# Designing a nanobody against a DUF982 protein

The target is a DUF982 domain-containing protein from Xanthobacteraceae, possibly a single domain of it.

Target sequence: MSERWDMNLSEPVSFHKDGEARTLRTLDDARGLLSAHEPSEGDRELCQAAVTTVTKAASSGQPSDREMATEQMRILLRSLGWI

Starting nanobody: EVQLVESGGGLVQPGGSLRLSCAASGSISGIFLLAWYRQAPGKGRELVAGILRSGRTFYADSVKGRFTISRDNAKNTLYLQMNSLRPEDTAVYYCAFQYFDVSLGEFRRYWGQGTLVTVSS

This is the structural model for those sequences.
């Protein structure tokens, strides 16, 4: 359960970064993006919320937690202008 | 339980303006994210605009420069000012409040019932 980073987001999330199209499919994809991204002052809150929801989804595996994680990633990406 | 009631939708011609309101039954000053979503016929619900507790705002590309999200903490009301409306803005608009529930240790989200905006000549 706590090792289930290979579980899917509730749906794939497509975005653009530096002119390249990318897609998040799994909780591990979301974790990788969050780990690589250096938060600015303006997006720190959203990054923290995304980490919280993605981590809970990986721990619980519950569909509702995966839905929240997926939407939180979408919110973050929107705030960054990447979707 | 917090209840959200949207208002301000209606029929408007292209180029027109509308102001949507979302009245909350409780305080909105501590809410992590206040947001507007919309759902056009046959499409999924999409995030239109958000305002964080810190006051930072963000928008979908399709509405930047035309829509403005704002809040009035004294009135516990979230607003969406929509200018230069286009037919593709036709949708049911929903407000959503997201907060961290300390007792449950998790984020929670409340939705309004929606208000219809139709942009048509």

The site is mostly helical, spanning target residues Glu45 to Lys56 and Met68 to Leu80, with Gly42 in a loop. Numbering is sequential along each chain, without an antibody scheme.

All structures, and all verdicts on whether binding rises, falls or holds, are computed rather than measured. Each round mutates the reference, the best nanobody so far.

## Round 1

What happens with serine in place of Phe32 and methionine in place of Leu52?

Result: Predicted binding is reduced. In the reference, Phe32 in CDR1 lies against target Glu45, Leu46 and Ala49, and Leu52 in CDR2 also meets Leu46. The variant has no reliable pose, perhaps because this hydrophobic cluster is disturbed.

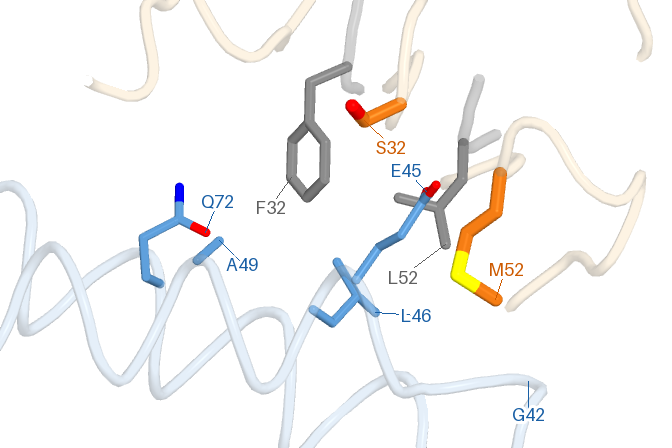
Ser32 and Met52 near target Glu45, Leu46 and Ala49, with old side chains gray, new ones orange and target residues blue. Each close-up shows one of several predicted models, with close polar atoms joined by dashes; some don't hold up in repeat predictions, and the text doesn't count them.

## Round 2

How does valine fare in place of Tyr59?

Result: It ranks far worse, and cannot be placed with confidence. This CDR2 tyrosine only grazes target Arg78, so contacts do not explain the drop.

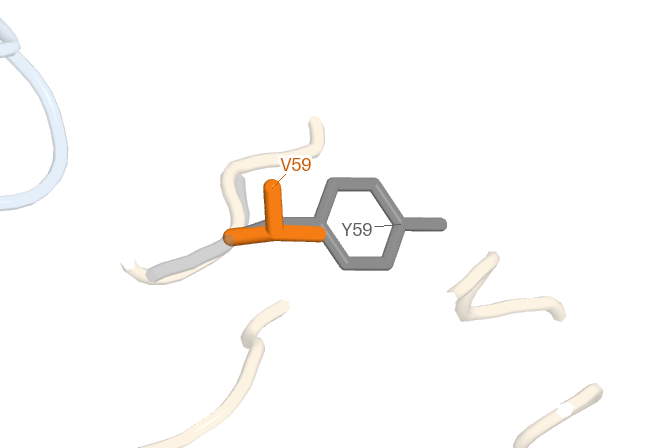
Valine replacing Tyr59, with no target residue close enough to draw.

## Round 3

What about leucine in place of Phe58 and methionine in place of Phe100?

Result: Predicted binding is greatly reduced, and the pose is uncertain. Phe58 in CDR2 covers target Ile75 and Ser79, while Phe100 in CDR3 brushes target Thr52. Losing either flat ring could be responsible.

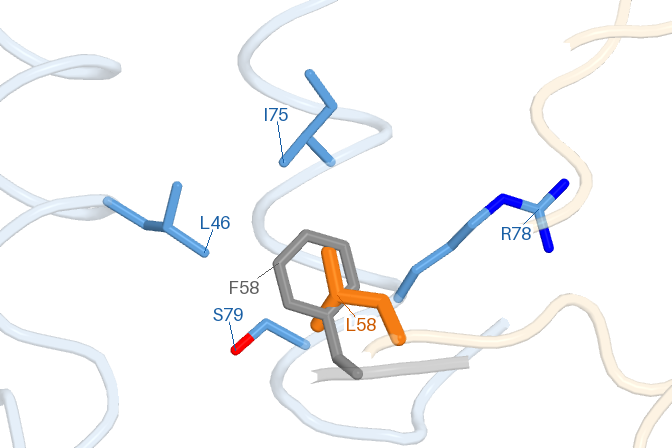
Leu58 near target Ile75, Arg78 and Ser79.

## Round 4

What does leucine do in place of Arg56?

Result: The design ranks far worse. Arg56 in CDR2 rests on target Gly42 and hydrogen-bonds to the backbone of Gly42 and Ser79. Leucine's side chain cannot form such bonds, which may explain why no dependable pose emerges.

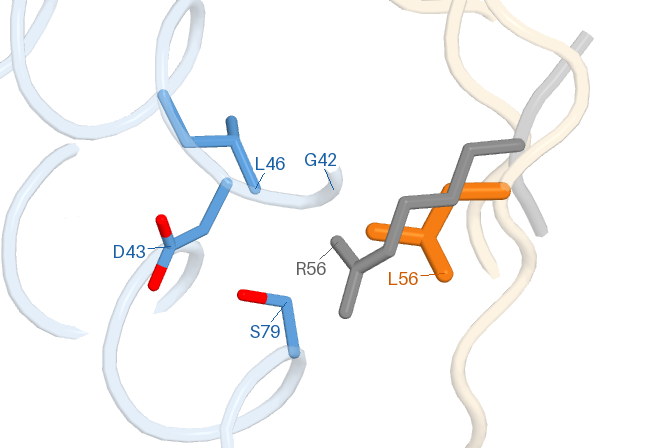
Leu56 near target Gly42 and Ser79.

## Round 5

What follows from histidine in place of Phe32 and asparagine in place of Arg56?

Result: Predicted binding falls sharply, with no trustworthy pose. Histidine offers target Leu46 and Ala49 a more polar ring, and asparagine may be too short to reach the backbone that arginine holds.

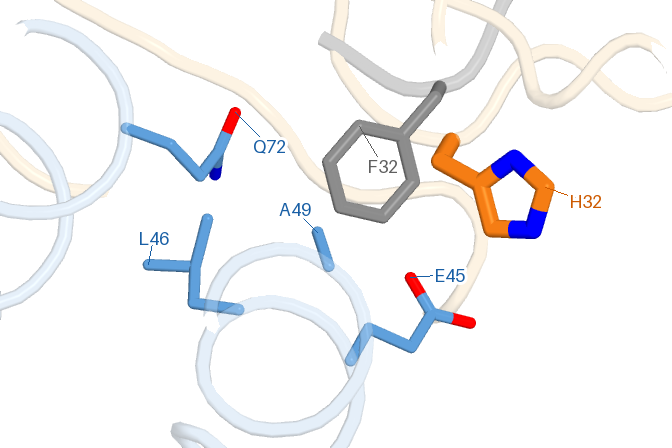
His32 near target Glu45, Leu46 and Ala49.

## Round 6

How do methionine in place of Arg56 and serine in place of Arg109 perform?

Result: The pair ranks far worse and leaves the pose unresolved. Methionine is long but lacks arginine's hydrogen-bond donors. Serine removes most of a CDR3 side chain that lies against target Met68 and Glu71. Either loss may matter.

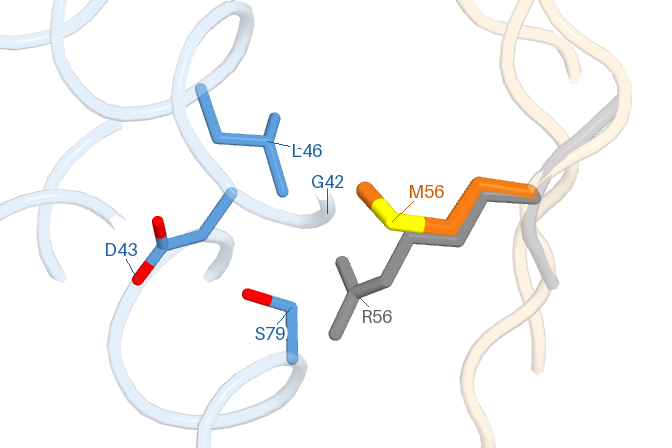
Met56, laid onto the earlier pose, near target Gly42 and Ser79.

## Round 7

What comes of proline in place of Leu33 and serine in place of Arg53?

Result: Predicted binding is much reduced, without a credible pose. Leu33 in CDR1 meets target Ile75, while Arg53 in CDR2 only skims target Glu45. Proline could distort its loop, and serine removes a positive charge near that glutamate.

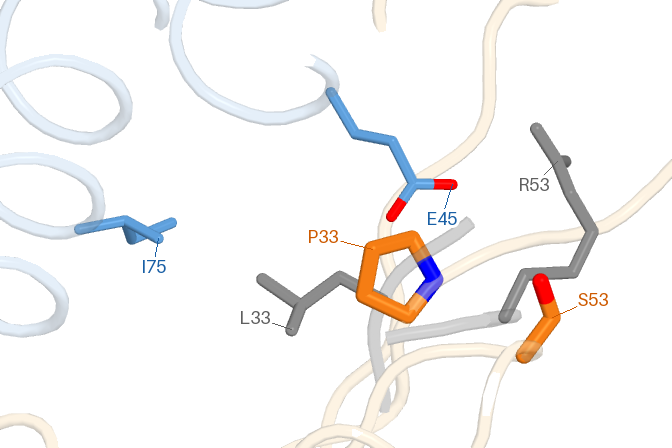
Pro33 and Ser53, laid onto the earlier pose, with target Ile75 and Glu45.

## Round 8

What changes with aspartate in place of Glu106?

Result: Predicted binding is improved, and this becomes the reference. In CDR3, Glu106 forms a salt bridge with target Lys56 and sits near the like charge of target Asp65. The shorter aspartate still touches the lysine and stays near Asp65, but lacks the bridge in this model. The contacts do not account for the gain.

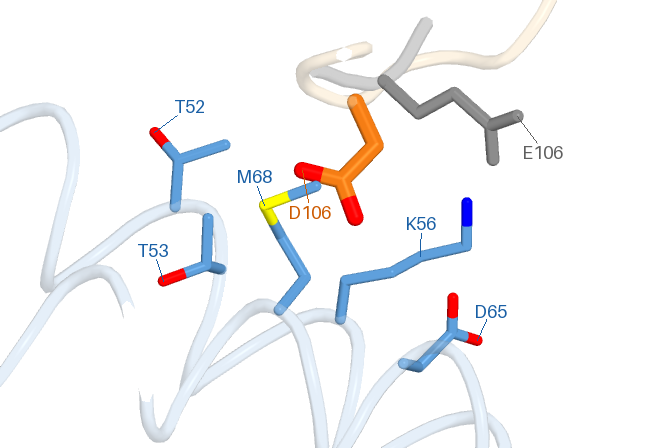
Asp106 near target Lys56 and Asp65.

## Round 9

How do lysine in place of Arg56 and tryptophan in place of Tyr59 compare?

Result: The variant ranks worse. Lysine keeps the backbone hydrogen bond to target Gly42 but loses the one to Ser79. Tryptophan, like tyrosine, hardly reaches target Arg78. The nanobody's framework Leu47 also loses contact with target Ile75.

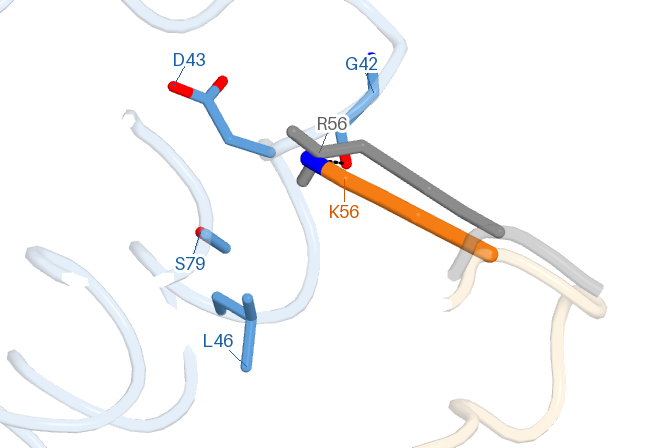
The nanobody's Lys56 near target Gly42 and Ser79.

## Round 10

What about lysine in place of Arg56 with glutamine in place of Arg108?

Result: Predicted binding is reduced. Lysine now bonds to the backbone of target Ser79 and leaves Gly42. Neither residue at CDR3 position 108 makes lasting target contact. Elsewhere, Leu47 loses target Ile75 and Arg109 loses target Glu71, so the cause may be spread out.

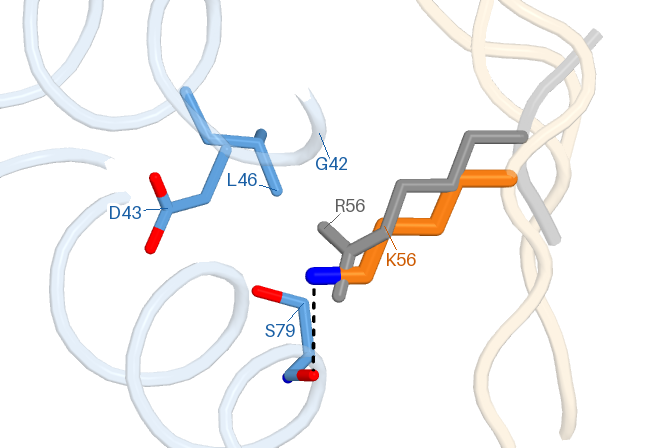
The nanobody's Lys56 with target Gly42, Asp43 and Ser79.

## Round 11

What happens with asparagine in place of Phe32 and glutamine in place of Phe107?

Result: The design ranks far worse. Asn32 merely grazes target Glu45, giving up Leu46 and Ala49. In CDR3, Gln107 trades the ring's contacts with target Ala49 and Thr52 for contact with Thr53 and a hydrogen bond to Gln72.

Phe100 and Val102 gain contacts along the same target helix, but Asp106 leaves target Lys56 and Arg109 leaves target Glu71. The new contacts apparently cannot offset the lost ones.

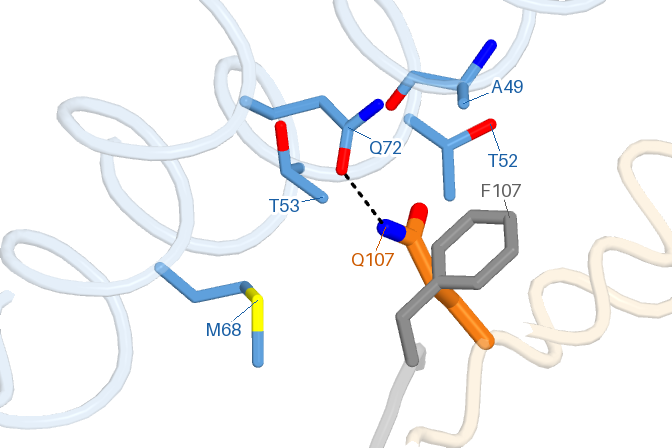
Gln107 near target Ala49, Thr53 and Gln72.

## Round 12

How do glutamate in place of Leu52 and leucine in place of Gln98 fare?

Result: Predicted binding drops steeply, and no firm pose is found. Glutamate would bring a charge to hydrophobic target Leu46, while leucine cannot keep the hydrogen bond from Gln98 in CDR3 to target Gln72. Both are plausible mismatches.

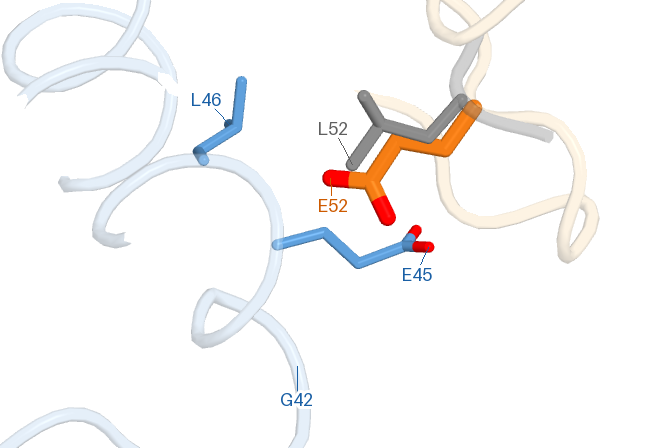
Glu52, laid onto the earlier pose, near target Glu45 and Leu46.

## Round 13

What follows from asparagine in place of Leu52 and tyrosine in place of Phe107?

Result: This ranks far worse, with the pose in doubt. Both mutations add polar groups where hydrocarbon meets the target, at Leu46 and at Ala49 and Thr52 respectively. Burying those groups may be costly.

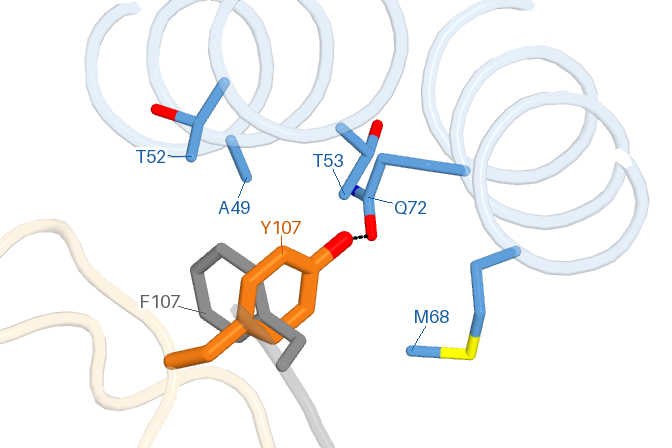
Tyr107 near target Ala49, Thr52 and Thr53.

## Round 14

What does alanine do in place of Leu33?

Result: Predicted binding is greatly reduced, and the model cannot settle on a pose. Alanine is probably too small to preserve leucine's hydrophobic contact with target Ile75.

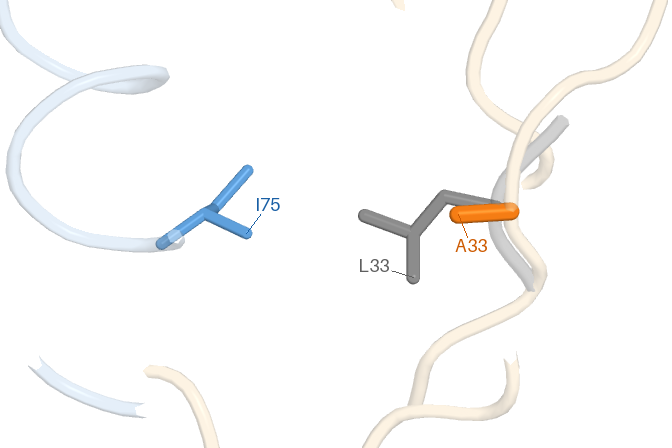
Ala33, laid onto the earlier pose, near target Ile75.

## Round 15

What comes of tryptophan in place of Tyr59 and isoleucine in place of Phe107?

Result: Predicted binding is greatly improved, and both mutations enter the reference. Trp59 still only brushes target Arg78. Ile107 keeps target Ala49, gives up Thr52 and gains Thr53, Met68 and Gln72, suggesting that a branched hydrophobic side chain fits between the helices.

Phe100 gains contact with target Gln48 and Ala49, and Arg109 forms a salt bridge with target Glu71. In the framework, Tyr37 stops packing against Glu71, and Leu47 leaves target Ile75 and Arg78. Neither mutation is tested alone.

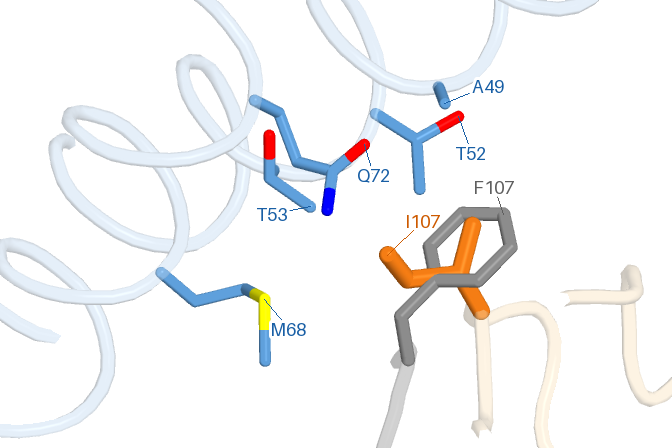
Ile107 among target Ala49, Thr53, Met68 and Gln72.

## Round 16

How do methionine in place of Leu33 and tyrosine in place of Arg56 perform?

Result: They rank far worse. Methionine keeps the contact with target Ile75. Arg56 now only skims the target, including Gly42 and Ser79, whereas tyrosine rests on Ser79.

Tyr37 regains its packing against target Glu71, but Phe32 loses target Leu46 and Phe58 loses target Arg78 and Ser79. The mutations may unsettle these neighboring rings.

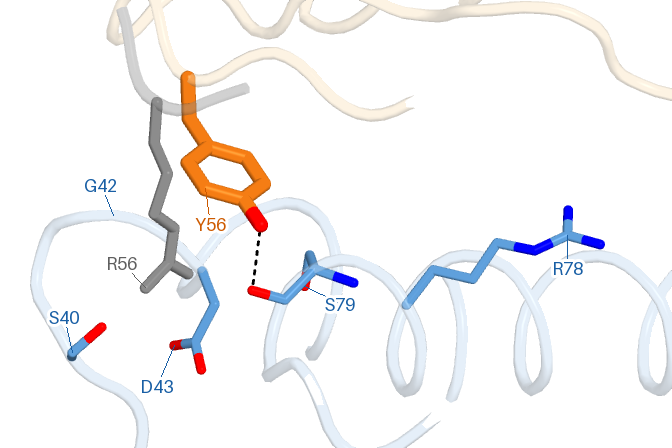
Tyr56 near target Gly42, Arg78 and Ser79.

## Round 17

What changes with tyrosine in place of both Trp59 and Phe100?

Result: Predicted binding is essentially unchanged, and the reference stays. Position 59 still grazes target Arg78. Tyr100 meets target Thr52, whereas phenylalanine covers Glu45, Gln48 and Ala49. Reverting position 59 at no evident cost hints that Ile107 drives the round 15 gain, though Tyr100 clouds the comparison.

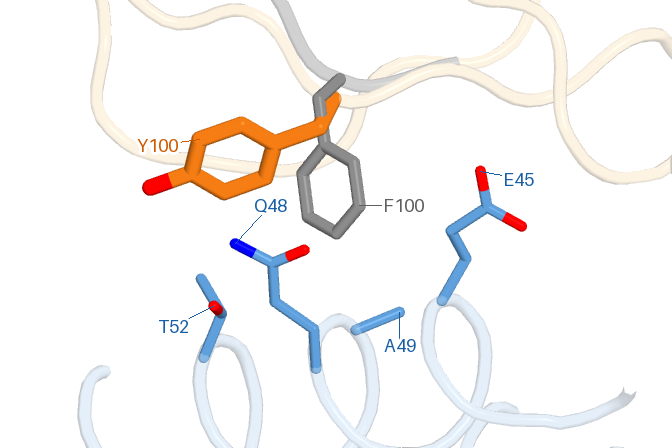
Tyr100 with target Glu45, Gln48, Ala49 and Thr52.

## Round 18

What about alanine in place of Ile31 and lysine in place of Arg56?

Result: The design ranks better and becomes the reference. Neither residue at CDR1 position 31 holds a steady target contact. Lysine replaces arginine's glancing contacts with a backbone hydrogen bond to target Ser79, and Arg53 settles against target Glu45. Lysine also appears in the lower-ranked designs of rounds 9 and 10, so the gain may depend on Ala31 or the changed surroundings.

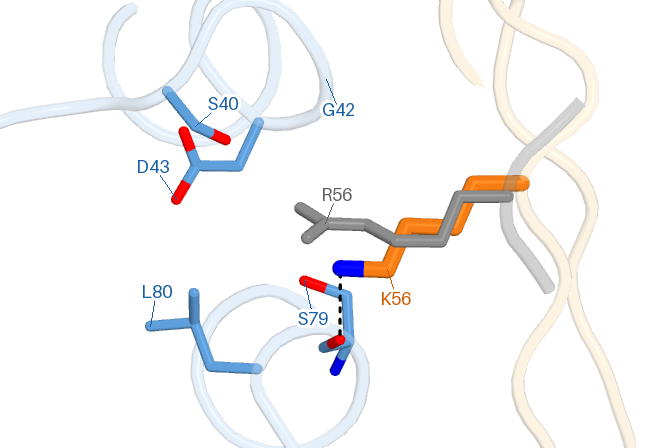
The nanobody's Lys56 near target Ser79 and Leu80.

## Round 19

What happens with leucine in place of Phe32 and lysine in place of Gln98?

Result: Predicted binding is sharply reduced, with no reliable pose. Leucine may cover target Glu45, Leu46 and Ala49 less well than the ring, and lysine puts a charge where glutamine hydrogen-bonds to target Gln72.

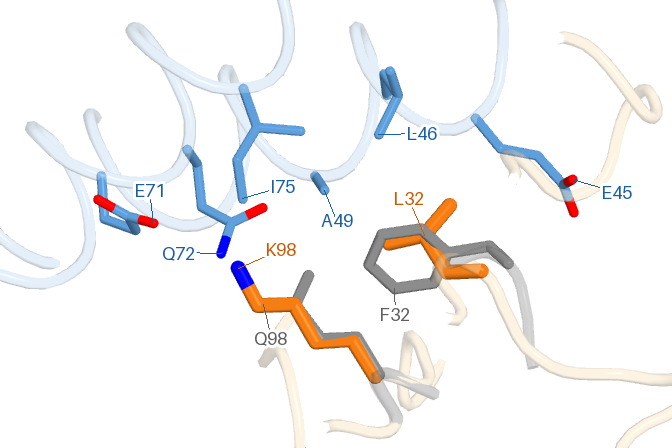
Leu32 and Lys98, laid onto the earlier pose, near target Leu46, Ala49 and Gln72.

## The best design

The round 18 nanobody carries Ala31, Lys56, Trp59, Asp106 and Ile107. It ranks far better than the start, and its interface is predicted with confidence.

Final sequence: EVQLVESGGGLVQPGGSLRLSCAASGSISGAFLLAWYRQAPGKGRELVAGILRSGKTFWADSVKGRFTISRDNAKNTLYLQMNSLRPEDTAVYYCAFQYFDVSLGDIRRYWGQGTLVTVSS

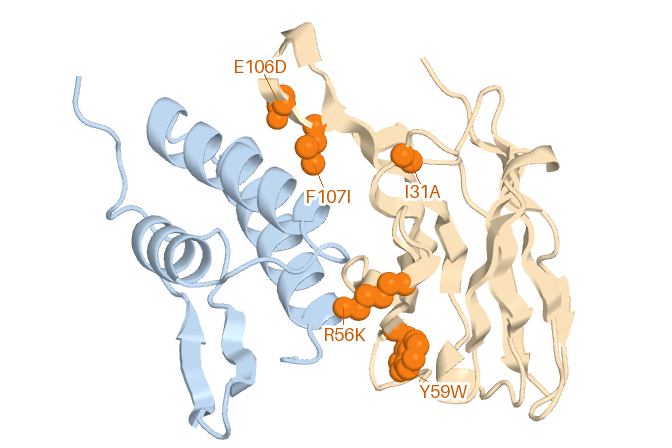
The whole final complex, with the target pale blue, the nanobody pale orange and its changed side chains as orange spheres.

## What this target wants

The predictions favor hydrophobic cover for the target's helices: Phe32 and Leu52 over target Leu46, Leu33 and Phe58 over target Ile75, and Ile107 between target Ala49 and Met68. An aromatic ring suits position 100, where tyrosine also appears tolerated.

Polar partners complete the final model. Tyr37 hydrogen-bonds to target Glu71, and Gln98 to target Gln72. Arg53 forms a salt bridge with target Glu45, Asp106 forms one with target Lys56, and Arg109 lies against target Met68. Nanobody position 56 appears to need a long, positive side chain near the backbone of target Ser79.

The predictions disfavor alanine at 33, leucine at 56 and valine at 59, each tested alone. Paired mutations also caution, less directly, against replacing Phe32, Leu52, Phe58 or Gln98, and against polar groups at 107.